Side-chain preferences of a minibinder against a streptococcal biotin ligase

The target is the biotin–[biotin carboxyl-carrier protein] ligase of Streptococcus, or possibly one domain of it. Its site comprises a stretch of β-sheet, neighbouring helices and a loop near the amino terminus. All structures and outcomes described here come from computation, and none has been measured.

Target sequence: MSLHIQPNLPYEKLPSYTLLVAAAVFKAIKNLTMIEVDIKWVNDIYFKNKKIAGILTEAMTSVETGLVTDVIIGLGINFAIDDFPDDLKEKAGSLFMPPAPISRNELISEIWNCFYNTDSDELLYIYKERSIVLGKEVTFQLDGKVKKGLAKEISEFGRLQVELEDKHTIWLNSGEISLTNW

Starting 67-residue binder, the initial baseline: SNEEFEVTLEYDGEEYTLDTIELQREGDNVAYLVGIDDEPLFIILRSDEEALERNLRRAIRLYREMQ

Predicted starting complex, target first:
């Protein structure tokens, strides 16, 4: 039920740590500051329509057992930055204006607390509730072609279900998507 | 208070100092918080004691990708 620090599962049965950590980031920020951030599938955190954080995960599997033995979770949070390079000023934002009301260590510790002590079902619910893409028309590339569809669902494995115009659904594992008609 | 320690590693000719704090332990499995240049950036879930340095080197690689 809870998979906090014992992965020891085949990779295909492992829930998305990216999804769970993103939800924990939302919960932690709200707990400490009352700020409510948004989540963009797959791994981006948004505030005031700018990306403020990204999450990267890497899982290692034992050759001997085929089970995941180690996971590394990288948290790139624009914590209290008031100057960005010109080519990033429209895309990147910061959680706080300097000076920040909390420390980086306080935030990261609360992210761990939320990840470790919150059921994966609740974290999945949070991820879906804060998604900026669910229920919206999205544009994406499939087999080199631009496609549009309605974002319907996000699975516990981190896949995005999209309903195409002909009512067929597909699951996207990764890739960049955009809201249609920003 | 959690145990913390510092590790210095060379990666691609550059030296990195990693601040490592044990967050949680469940039997042989340990979760670490790892910071680079005073920024706490990684959570590492480790099941094998001998894998720590390898995982810290991977954290350095990911750190560079996030820059």
């Amino acid at each position: 039920m809870s998979l906090h620090i014992q992965p020891n599962l085949p990779y295909e049965k492992l829930p998305s740590y990216t999804l769970l950590v993103a939800a924990a980031v939302f919960k932690a920020i709200k707990n400490l500051t009352m700020i409510e951030v948004d989540i963009k599938w797959v791994n981006d955190i948004y505030f005031k329509n700018k990306k403020i954080a990204g999450i990267l995960t890497e899982a290692m599997t034992s050759v001997e057992t085929g089970l995941v033995t180690d996971v590394i979770i990288g948290l790139g949070i624009n914590f209290a930055i008031d100057d960005f390079p010109d080519d990033l000023k429209e895309k990147a934002g910061s959680l706080f204006m300097p000076p920040a009301p909390i420390s980086r260590n306080e935030l990261i510790s609360e992210i761990w607390n939320c990840f470790y002590n919150t059921d994966s079902d609740e974290l999945l619910y949070i991820y879906k509730e804060r998604s900026i893409v669910l229920g919206k028309e999205v544009t994406f590339q499939l087999d080199g072609k631009v496609k549009k569809g309605l974002a319907k669902e996000i699975s516990e494995f981190g896949r995005l279900q999209v309903e195409l115009e002909d009512k067929h659904t597909i699951w996207l594992n990764s890739g960049e998507i955009s809201l249609t008609n920003w | 208070s959690n145990e913390e320690f510092e590790v210095t590693l060379e990666y691609d000719g550059e030296e990195y100092t990693l601040d490592t704090i044990e967050l949680q332990r469940e039997g042989d499995n340990v979760a670490y918080l790892v910071g680079i240049d005073d920024e706490p950036l990684f959570i590492i879930l480790r099941s094998d004691e001998e894998a720590l340095e390898r995982n810290l080197r991977r954290a350095i690689r990911l750190y560079r990708e996030m820059q």

The binder's fourth strand pairs, backbone to backbone, with the target strand running from Thr69 to Leu75. The binder's sheet covers target Ile5, Ile108, Trp112 and Tyr116, while its helix lies over target Leu56, Glu58, Met60 and Ile72.

The first trial combines Asn29→Pro, Leu45→Phe and Asp48→Ser. Asn29 touches target Ile5 and Gln6, strand residue Leu45 nestles among target Ile5, Tyr17, Val71 and Trp112, and Asp48 grazes target Asp70. Judged against the baseline, the predicted hold is looser. Pro29 makes no lasting contact and Phe45 reaches target Phe115 and Tyr116 in a shifted pose, perhaps to accommodate its ring.

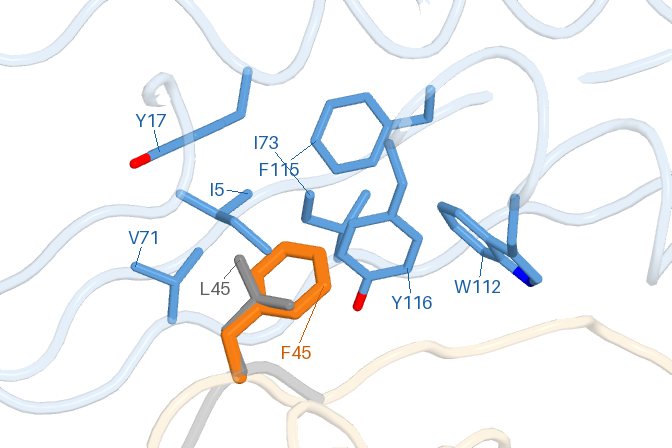
Leu45→Phe near target Ile5, Phe115 and Tyr116, with the old side chain gray, the new one orange and target residues blue. Each close-up shows one of several predicted models, with close polar atoms joined by dashes; the text counts only contacts that most of the models share.

The second trial makes Gln24→Glu and Phe42→Arg. Gln24 contacts target Ile5 and Trp112 and hydrogen-bonds to Tyr116, while Phe42 covers target Gly74. As a result, much predicted affinity is lost. No reliable pose emerges, but both mutations put charge against largely nonpolar surface, which is probably costly.

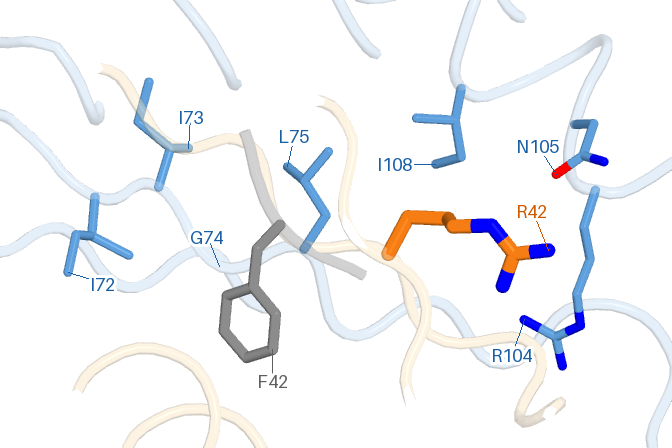
Phe42→Arg, overlaid on the earlier pose, near target Ile72 and Gly74.

Next come Val30→Gln, Glu39→Val and Glu65→Ser. Loop residue Glu39 forms a salt bridge with target Arg104, Val30 brushes target Ile5, and Glu65 has no stable partner. The prediction, in brief, is much worse. Val39 leaves the target altogether, making the missing charge pair a plausible cause.

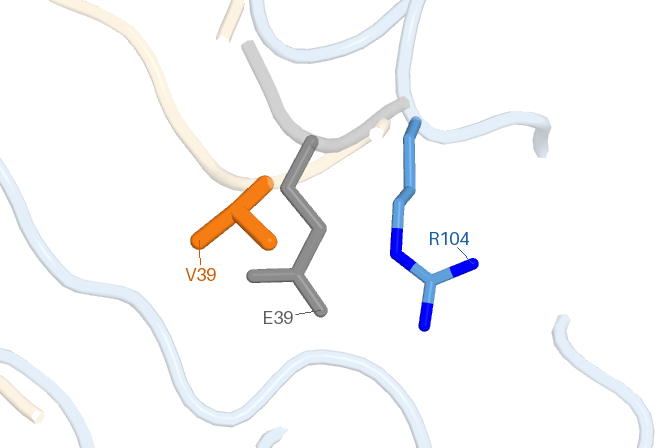
Glu39→Val beside target Arg104.

The fourth trial pairs Ala51→His, in a loop skimming target Asp70, with Arg58→His, on the helix over target Met60 and Ile72. The computed verdict is no real gain and no real loss. His51 hydrogen-bonds to target Asp70, and His58 retains both contacts, suggesting that a ring can replace arginine's long stem.

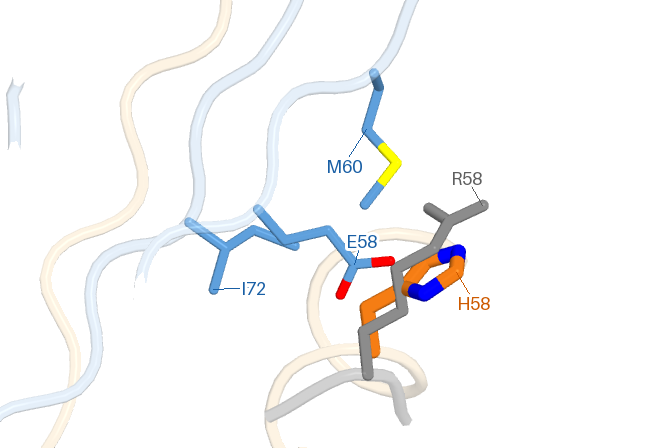
Arg58→His near target Glu58, Met60 and Ile72.

In the fifth trial, Ala31→Arg and Ile44→Leu alter strand residues resting on target Trp112 and Ile72, respectively. The variant loses much of its predicted affinity. Leu44 keeps its partner, but Arg31 moves to target Tyr116, and binder Leu23 and Gln24 lose target Trp112. Arginine may be too large for the space alanine occupies.

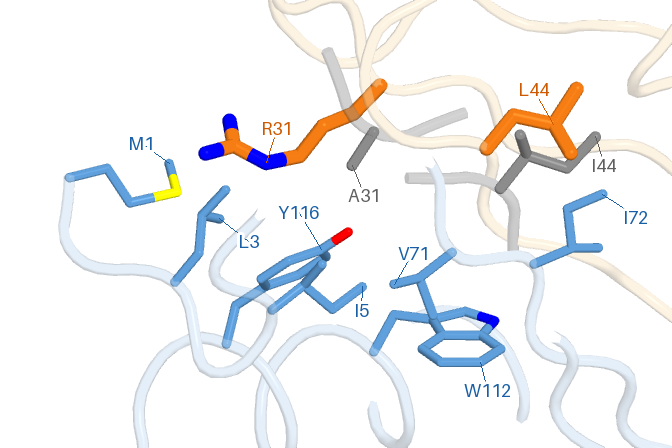
Ala31→Arg and Ile44→Leu with target Ile72, Trp112 and Tyr116.

The sixth trial introduces Glu26→Tyr and Phe42→Tyr. Glu26 touches target Ile5 and hydrogen-bonds to Tyr116, and Phe42 lies on target Gly74. Against the baseline, the modelled hold is far looser. Tyr26 trades its partners for target Leu3, while Tyr42 stays in place. Either the lost contacts or a poorly accommodated hydroxyl could be responsible.

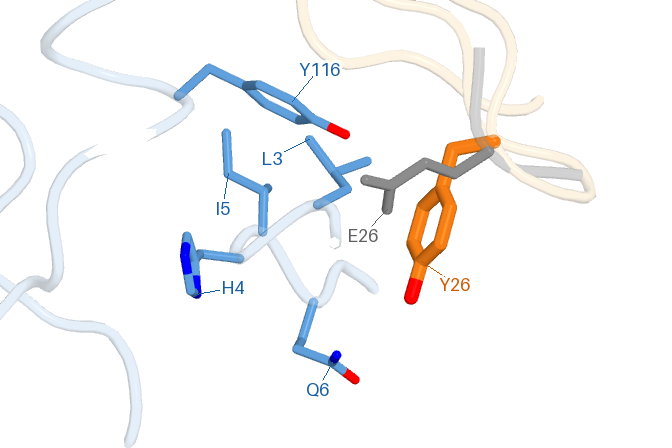
Glu26→Tyr near target Leu3, Ile5 and Tyr116.

Leu23→Met and Leu45→Tyr follow, changing a contact with target Trp112 and the residue lodged by target Ile5 and Tyr17. Predicted affinity is neither gained nor lost. Met23 only grazes the tryptophan, while Tyr45 keeps its backbone bond to target Val71 and lies against Leu3, Ile5 and Pro7. This alternative packing may offset what is surrendered.

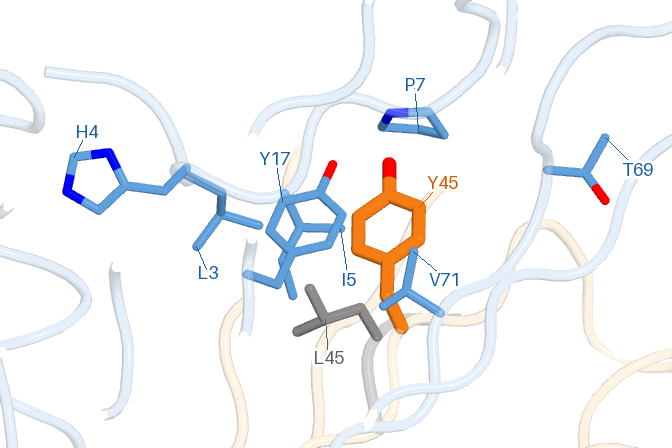
Leu45→Tyr among target Leu3, Ile5, Pro7 and Tyr17.

The eighth trial combines Ile44→Thr, Leu45→His and Arg58→Leu. Ile44 and Arg58 both meet target Ile72, and Leu45 occupies the hollow by target Tyr17. In short, the expected outcome is far worse. The complex cannot be modelled convincingly, possibly because two hydrophobic residues on the pairing strand become polar.

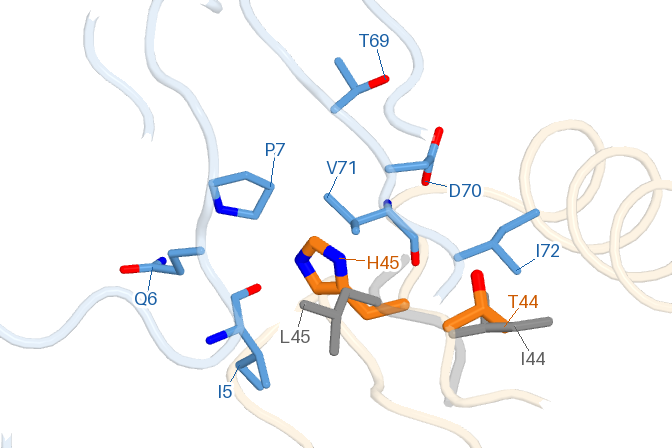
Leu45→His and Ile44→Thr, overlaid on the earlier pose, near target Ile5, Val71 and Ile72.

The ninth trial makes Ile44→Leu, Arg58→Asn and Leu62→Asn, all at residues touching target Ile72, though Leu62 does so only lightly. This variant is dropped, with much weaker predicted binding. No dependable pose is found. Short amides would probably cover this nonpolar patch poorly, although Leu44 may also contribute.

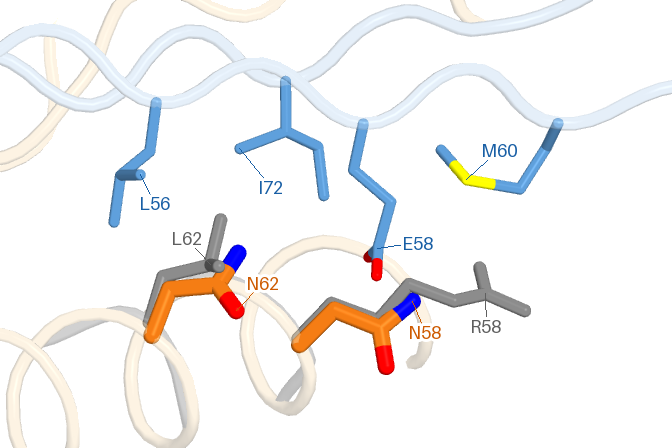
Arg58→Asn and Leu62→Asn, overlaid on the earlier pose, near target Leu56, Met60 and Ile72.

Phe42→Arg returns in the tenth trial, with Arg58→Ser and Glu65→Tyr. Phe42 covers target Gly74, Arg58 spans target Met60 and Ile72, and Glu65 lacks a regular contact. The binder loses predicted affinity heavily. Its placement is again uncertain, and the recurrence casts suspicion on arginine at position 42 without isolating it.

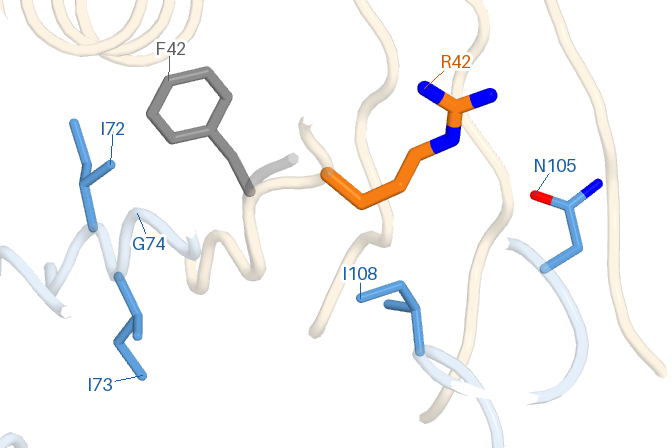
Phe42→Arg, superimposed on the earlier pose, beside target Ile72, Ile73 and Gly74.

The eleventh trial brings Asn29→Ser, beside target Ile5 and Gln6, together with Asn55→Thr and Leu62→Met, helix residues that respectively touch and graze target Ile72. Judged against the baseline, the predicted hold is firmer, and all three mutations are carried forward. Ser29 keeps the same partners, Thr55 adds target Met60 and a hydrogen bond to Asp70, and Met62 spreads across target Leu56, Glu58 and Ile72. Fuller packing beneath the helix is a likely explanation, though the credit cannot be divided.

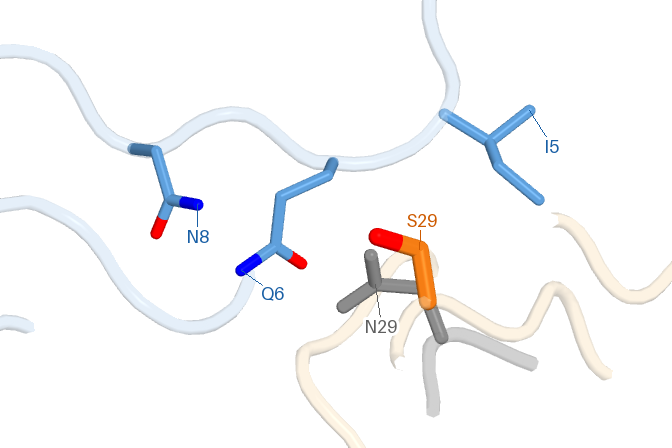
Asn29→Ser near target Ile5, Gln6 and Asn8.

On this new baseline, Glu39→Asp and Arg46→Lys alter residues salt-bridged to target Arg104 and Asp70, respectively. Computed affinity is essentially neither gained nor lost. Lys46 preserves its bridge, whereas the shorter Asp39 only just reaches the arginine. Retaining both charges may limit the disturbance.

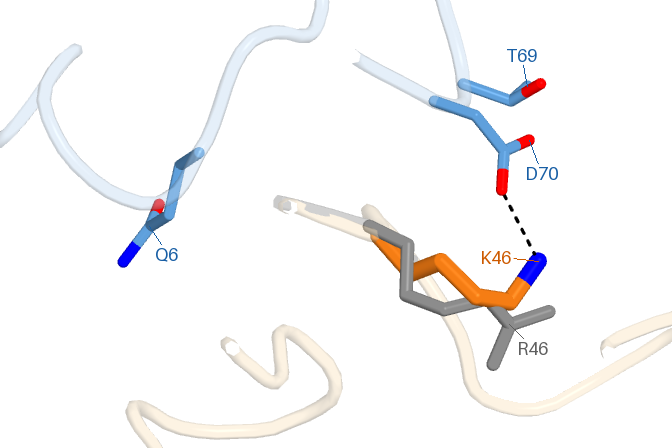
Arg46→Lys near target Thr69 and Asp70.

The thirteenth trial combines Phe42→Gln, Glu50→Tyr and Met62→Trp. Phe42 now covers target Ile72 and Gly74, Glu50 skims target Ser62 and Thr69, and Met62 spans target Leu56, Glu58 and Ile72. Summed up, the prediction is much worse. Gln42 makes only glancing contact, Tyr50 nothing persistent, and Trp62 retains just target Leu56. The sheet's hydrophobic face appears less well covered.

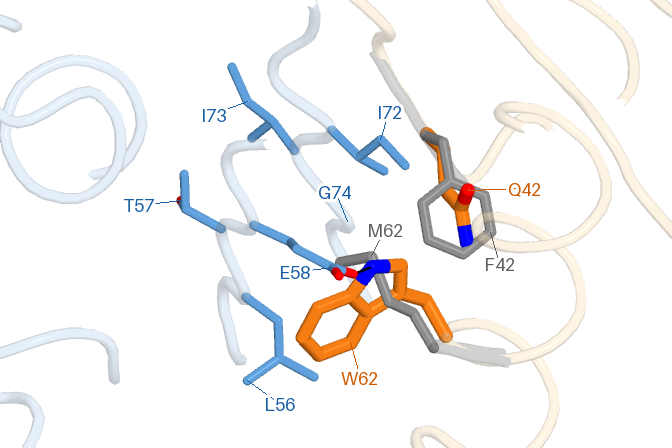
Met62→Trp and Phe42→Gln with target Leu56, Glu58, Ile72 and Gly74.

Next are Glu26→Gln, Val30→Thr and Pro40→Asn. Glu26 hydrogen-bonds to target Tyr116, Val30 brushes target Ile5, and Pro40 rests on target Ile108. The modelled result is no appreciable gain or loss. Gln26 touches target Ile5 and Gln6 without that hydrogen bond, Thr30 has no regular partner, and Asn40 grazes target Leu75 and Gly76. New backbone bonds from binder Asp38 and Glu39 to target Arg104 and Ile77 may compensate.

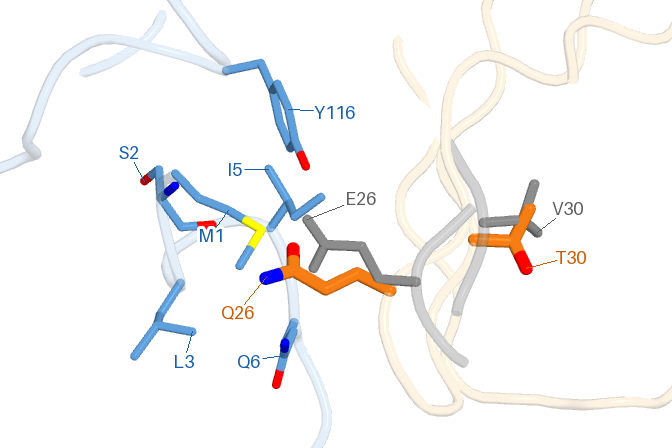
Glu26→Gln and Val30→Thr near target Ile5, Gln6 and Tyr116.

The fifteenth trial joins Glu39→Asp with Leu41→Val. Glu39 pairs with target Arg104, and Leu41 bonds through its backbone to target Leu75. The variant gains predicted affinity and becomes the baseline, with both mutations retained. Asp39 keeps the salt bridge, touches target Gly76 and hydrogen-bonds to the backbone of Ile77. Val41, a good strand former, preserves the pairing and adds target Ile108. Since Asp39 brought no gain alongside Lys46, valine may help seat the loop, but it is never tested alone.

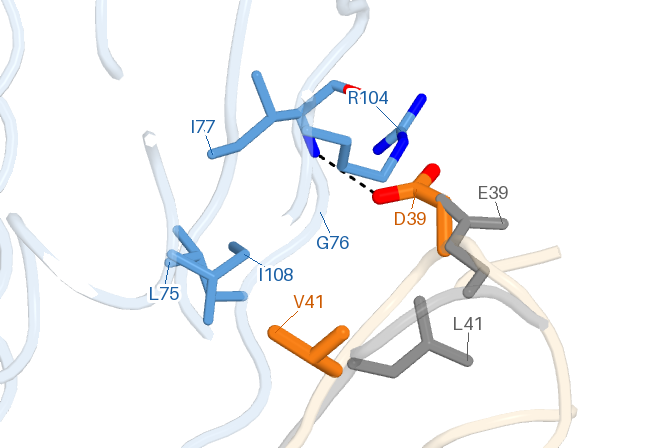
Leu41→Val and Glu39→Asp with target Leu75, Ile77, Arg104 and Ile108.

The sixteenth trial makes Glu26→Met, Leu45→Met and Arg54→Ala. Glu26 hydrogen-bonds to target Tyr116, Leu45 now sits among target Ile5, Tyr17 and Phe115, and Arg54 touches target Met60 and bonds to the backbone of Thr61. Relative to the baseline, the expected hold is looser. Met26 packs without a hydrogen bond, Ala54 loses contact, and Met45 lies by target Asp70, no longer paired with Val71. The strand seems to have slipped.

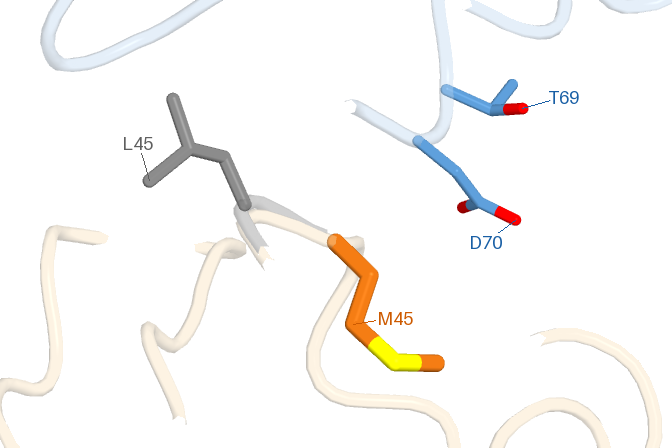
Leu45→Met, with the old binder overlaid on the new pose, near target Thr69 and Asp70.

Pro40→Phe, Leu45→Pro and Met62→Ala follow. Pro40 grazes target Leu75 and Gly76, Leu45 pairs with target Val71, and Met62 covers target Leu56 through Glu58 and Ile72. Predicted affinity falls sharply as a result. There is no credible pose to inspect, but proline lacks the amide hydrogen used in strand pairing, and alanine would leave a gap beneath the helix.

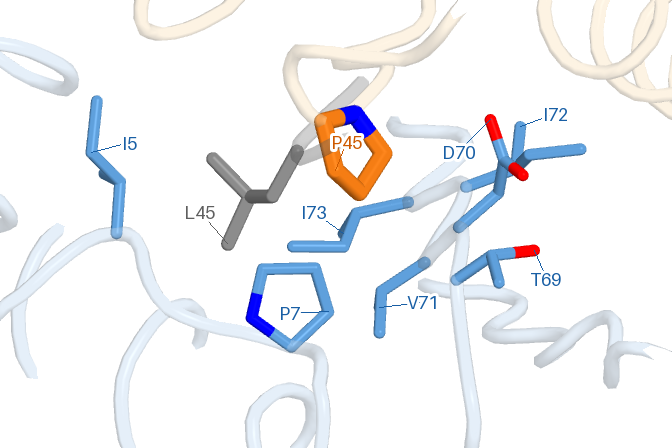
Leu45→Pro, overlaid on the earlier pose, near target Ile5 and Val71.

The eighteenth trial combines Leu45→Asn, Arg54→Tyr and Met62→Leu. Leu45 fills the hollow by target Tyr17, Arg54 engages target Met60 and Thr61, and Met62 lies across target Leu56 through Glu58 and Ile72. In brief, the computed outcome is far worse. Asn45 hydrogen-bonds to target Asp70, Tyr54 keeps only Met60, and Leu62 only Leu56 and Ile72. Binder Phe42 now pairs with target Ile73, suggesting a change of strand register once the hydrophobic anchor is gone.

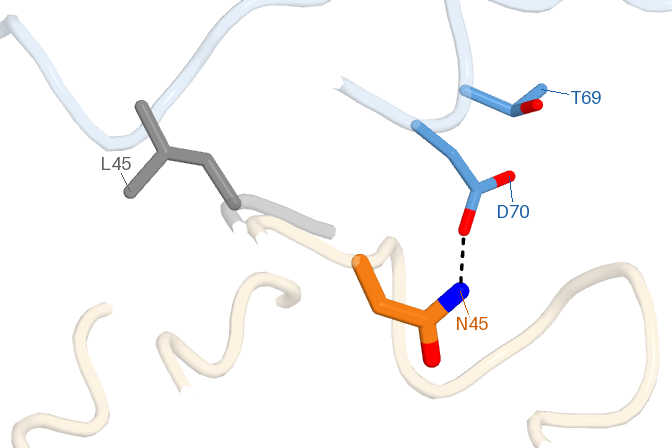
Leu45→Asn, with the old binder overlaid on the new pose, beside target Thr69 and Asp70.

The best design is that of the fifteenth trial, carrying Asn29→Ser, Glu39→Asp, Leu41→Val, Asn55→Thr and Leu62→Met. Its interface is modelled with confidence, and it is predicted to bind far better than the starting design.

Final sequence: SNEEFEVTLEYDGEEYTLDTIELQREGDSVAYLVGIDDDPVFIILRSDEEALERTLRRAIRMYREMQ

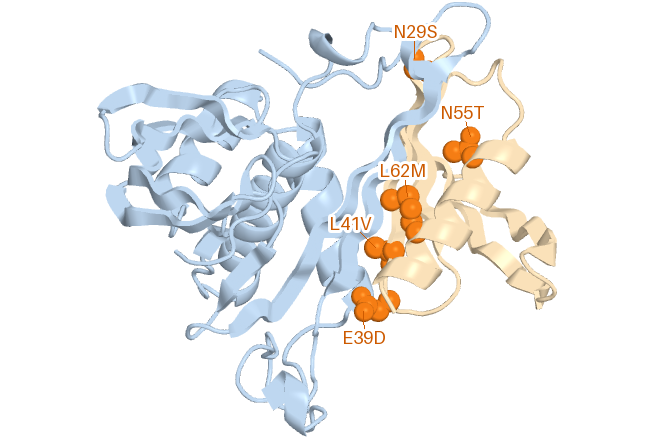
The whole final complex, with the target pale blue, the binder pale orange and side chains that differ from the start shown as orange spheres.

The predictions favor a binder whose positions 41, 43, 45 and 47 pair with target Leu75, Ile73, Val71 and Thr69. Along this strand they favor hydrophobic side chains: valine at 41, phenylalanine at 42, isoleucine at 43 and 44, and leucine at 45, where tyrosine is tolerated in one combination. On the helix, the preferred residues are threonine at 55, arginine or histidine at 58, and flexible methionine at 62, together covering the surface around target Ile72. At the margins, the models favor a small residue at 31 against target Trp112, serine at 29 by Ile5, an acid at 39 facing Arg104, a base at 46 facing Asp70, and arginine at 54 reaching Thr61.

Because every trial changes several residues, the warnings remain inferences. The predictions disfavor proline or small polar residues at 45, charged or polar replacements at 42, bulk at 31, loss of the acid at 39, and short polar or very bulky side chains at 62.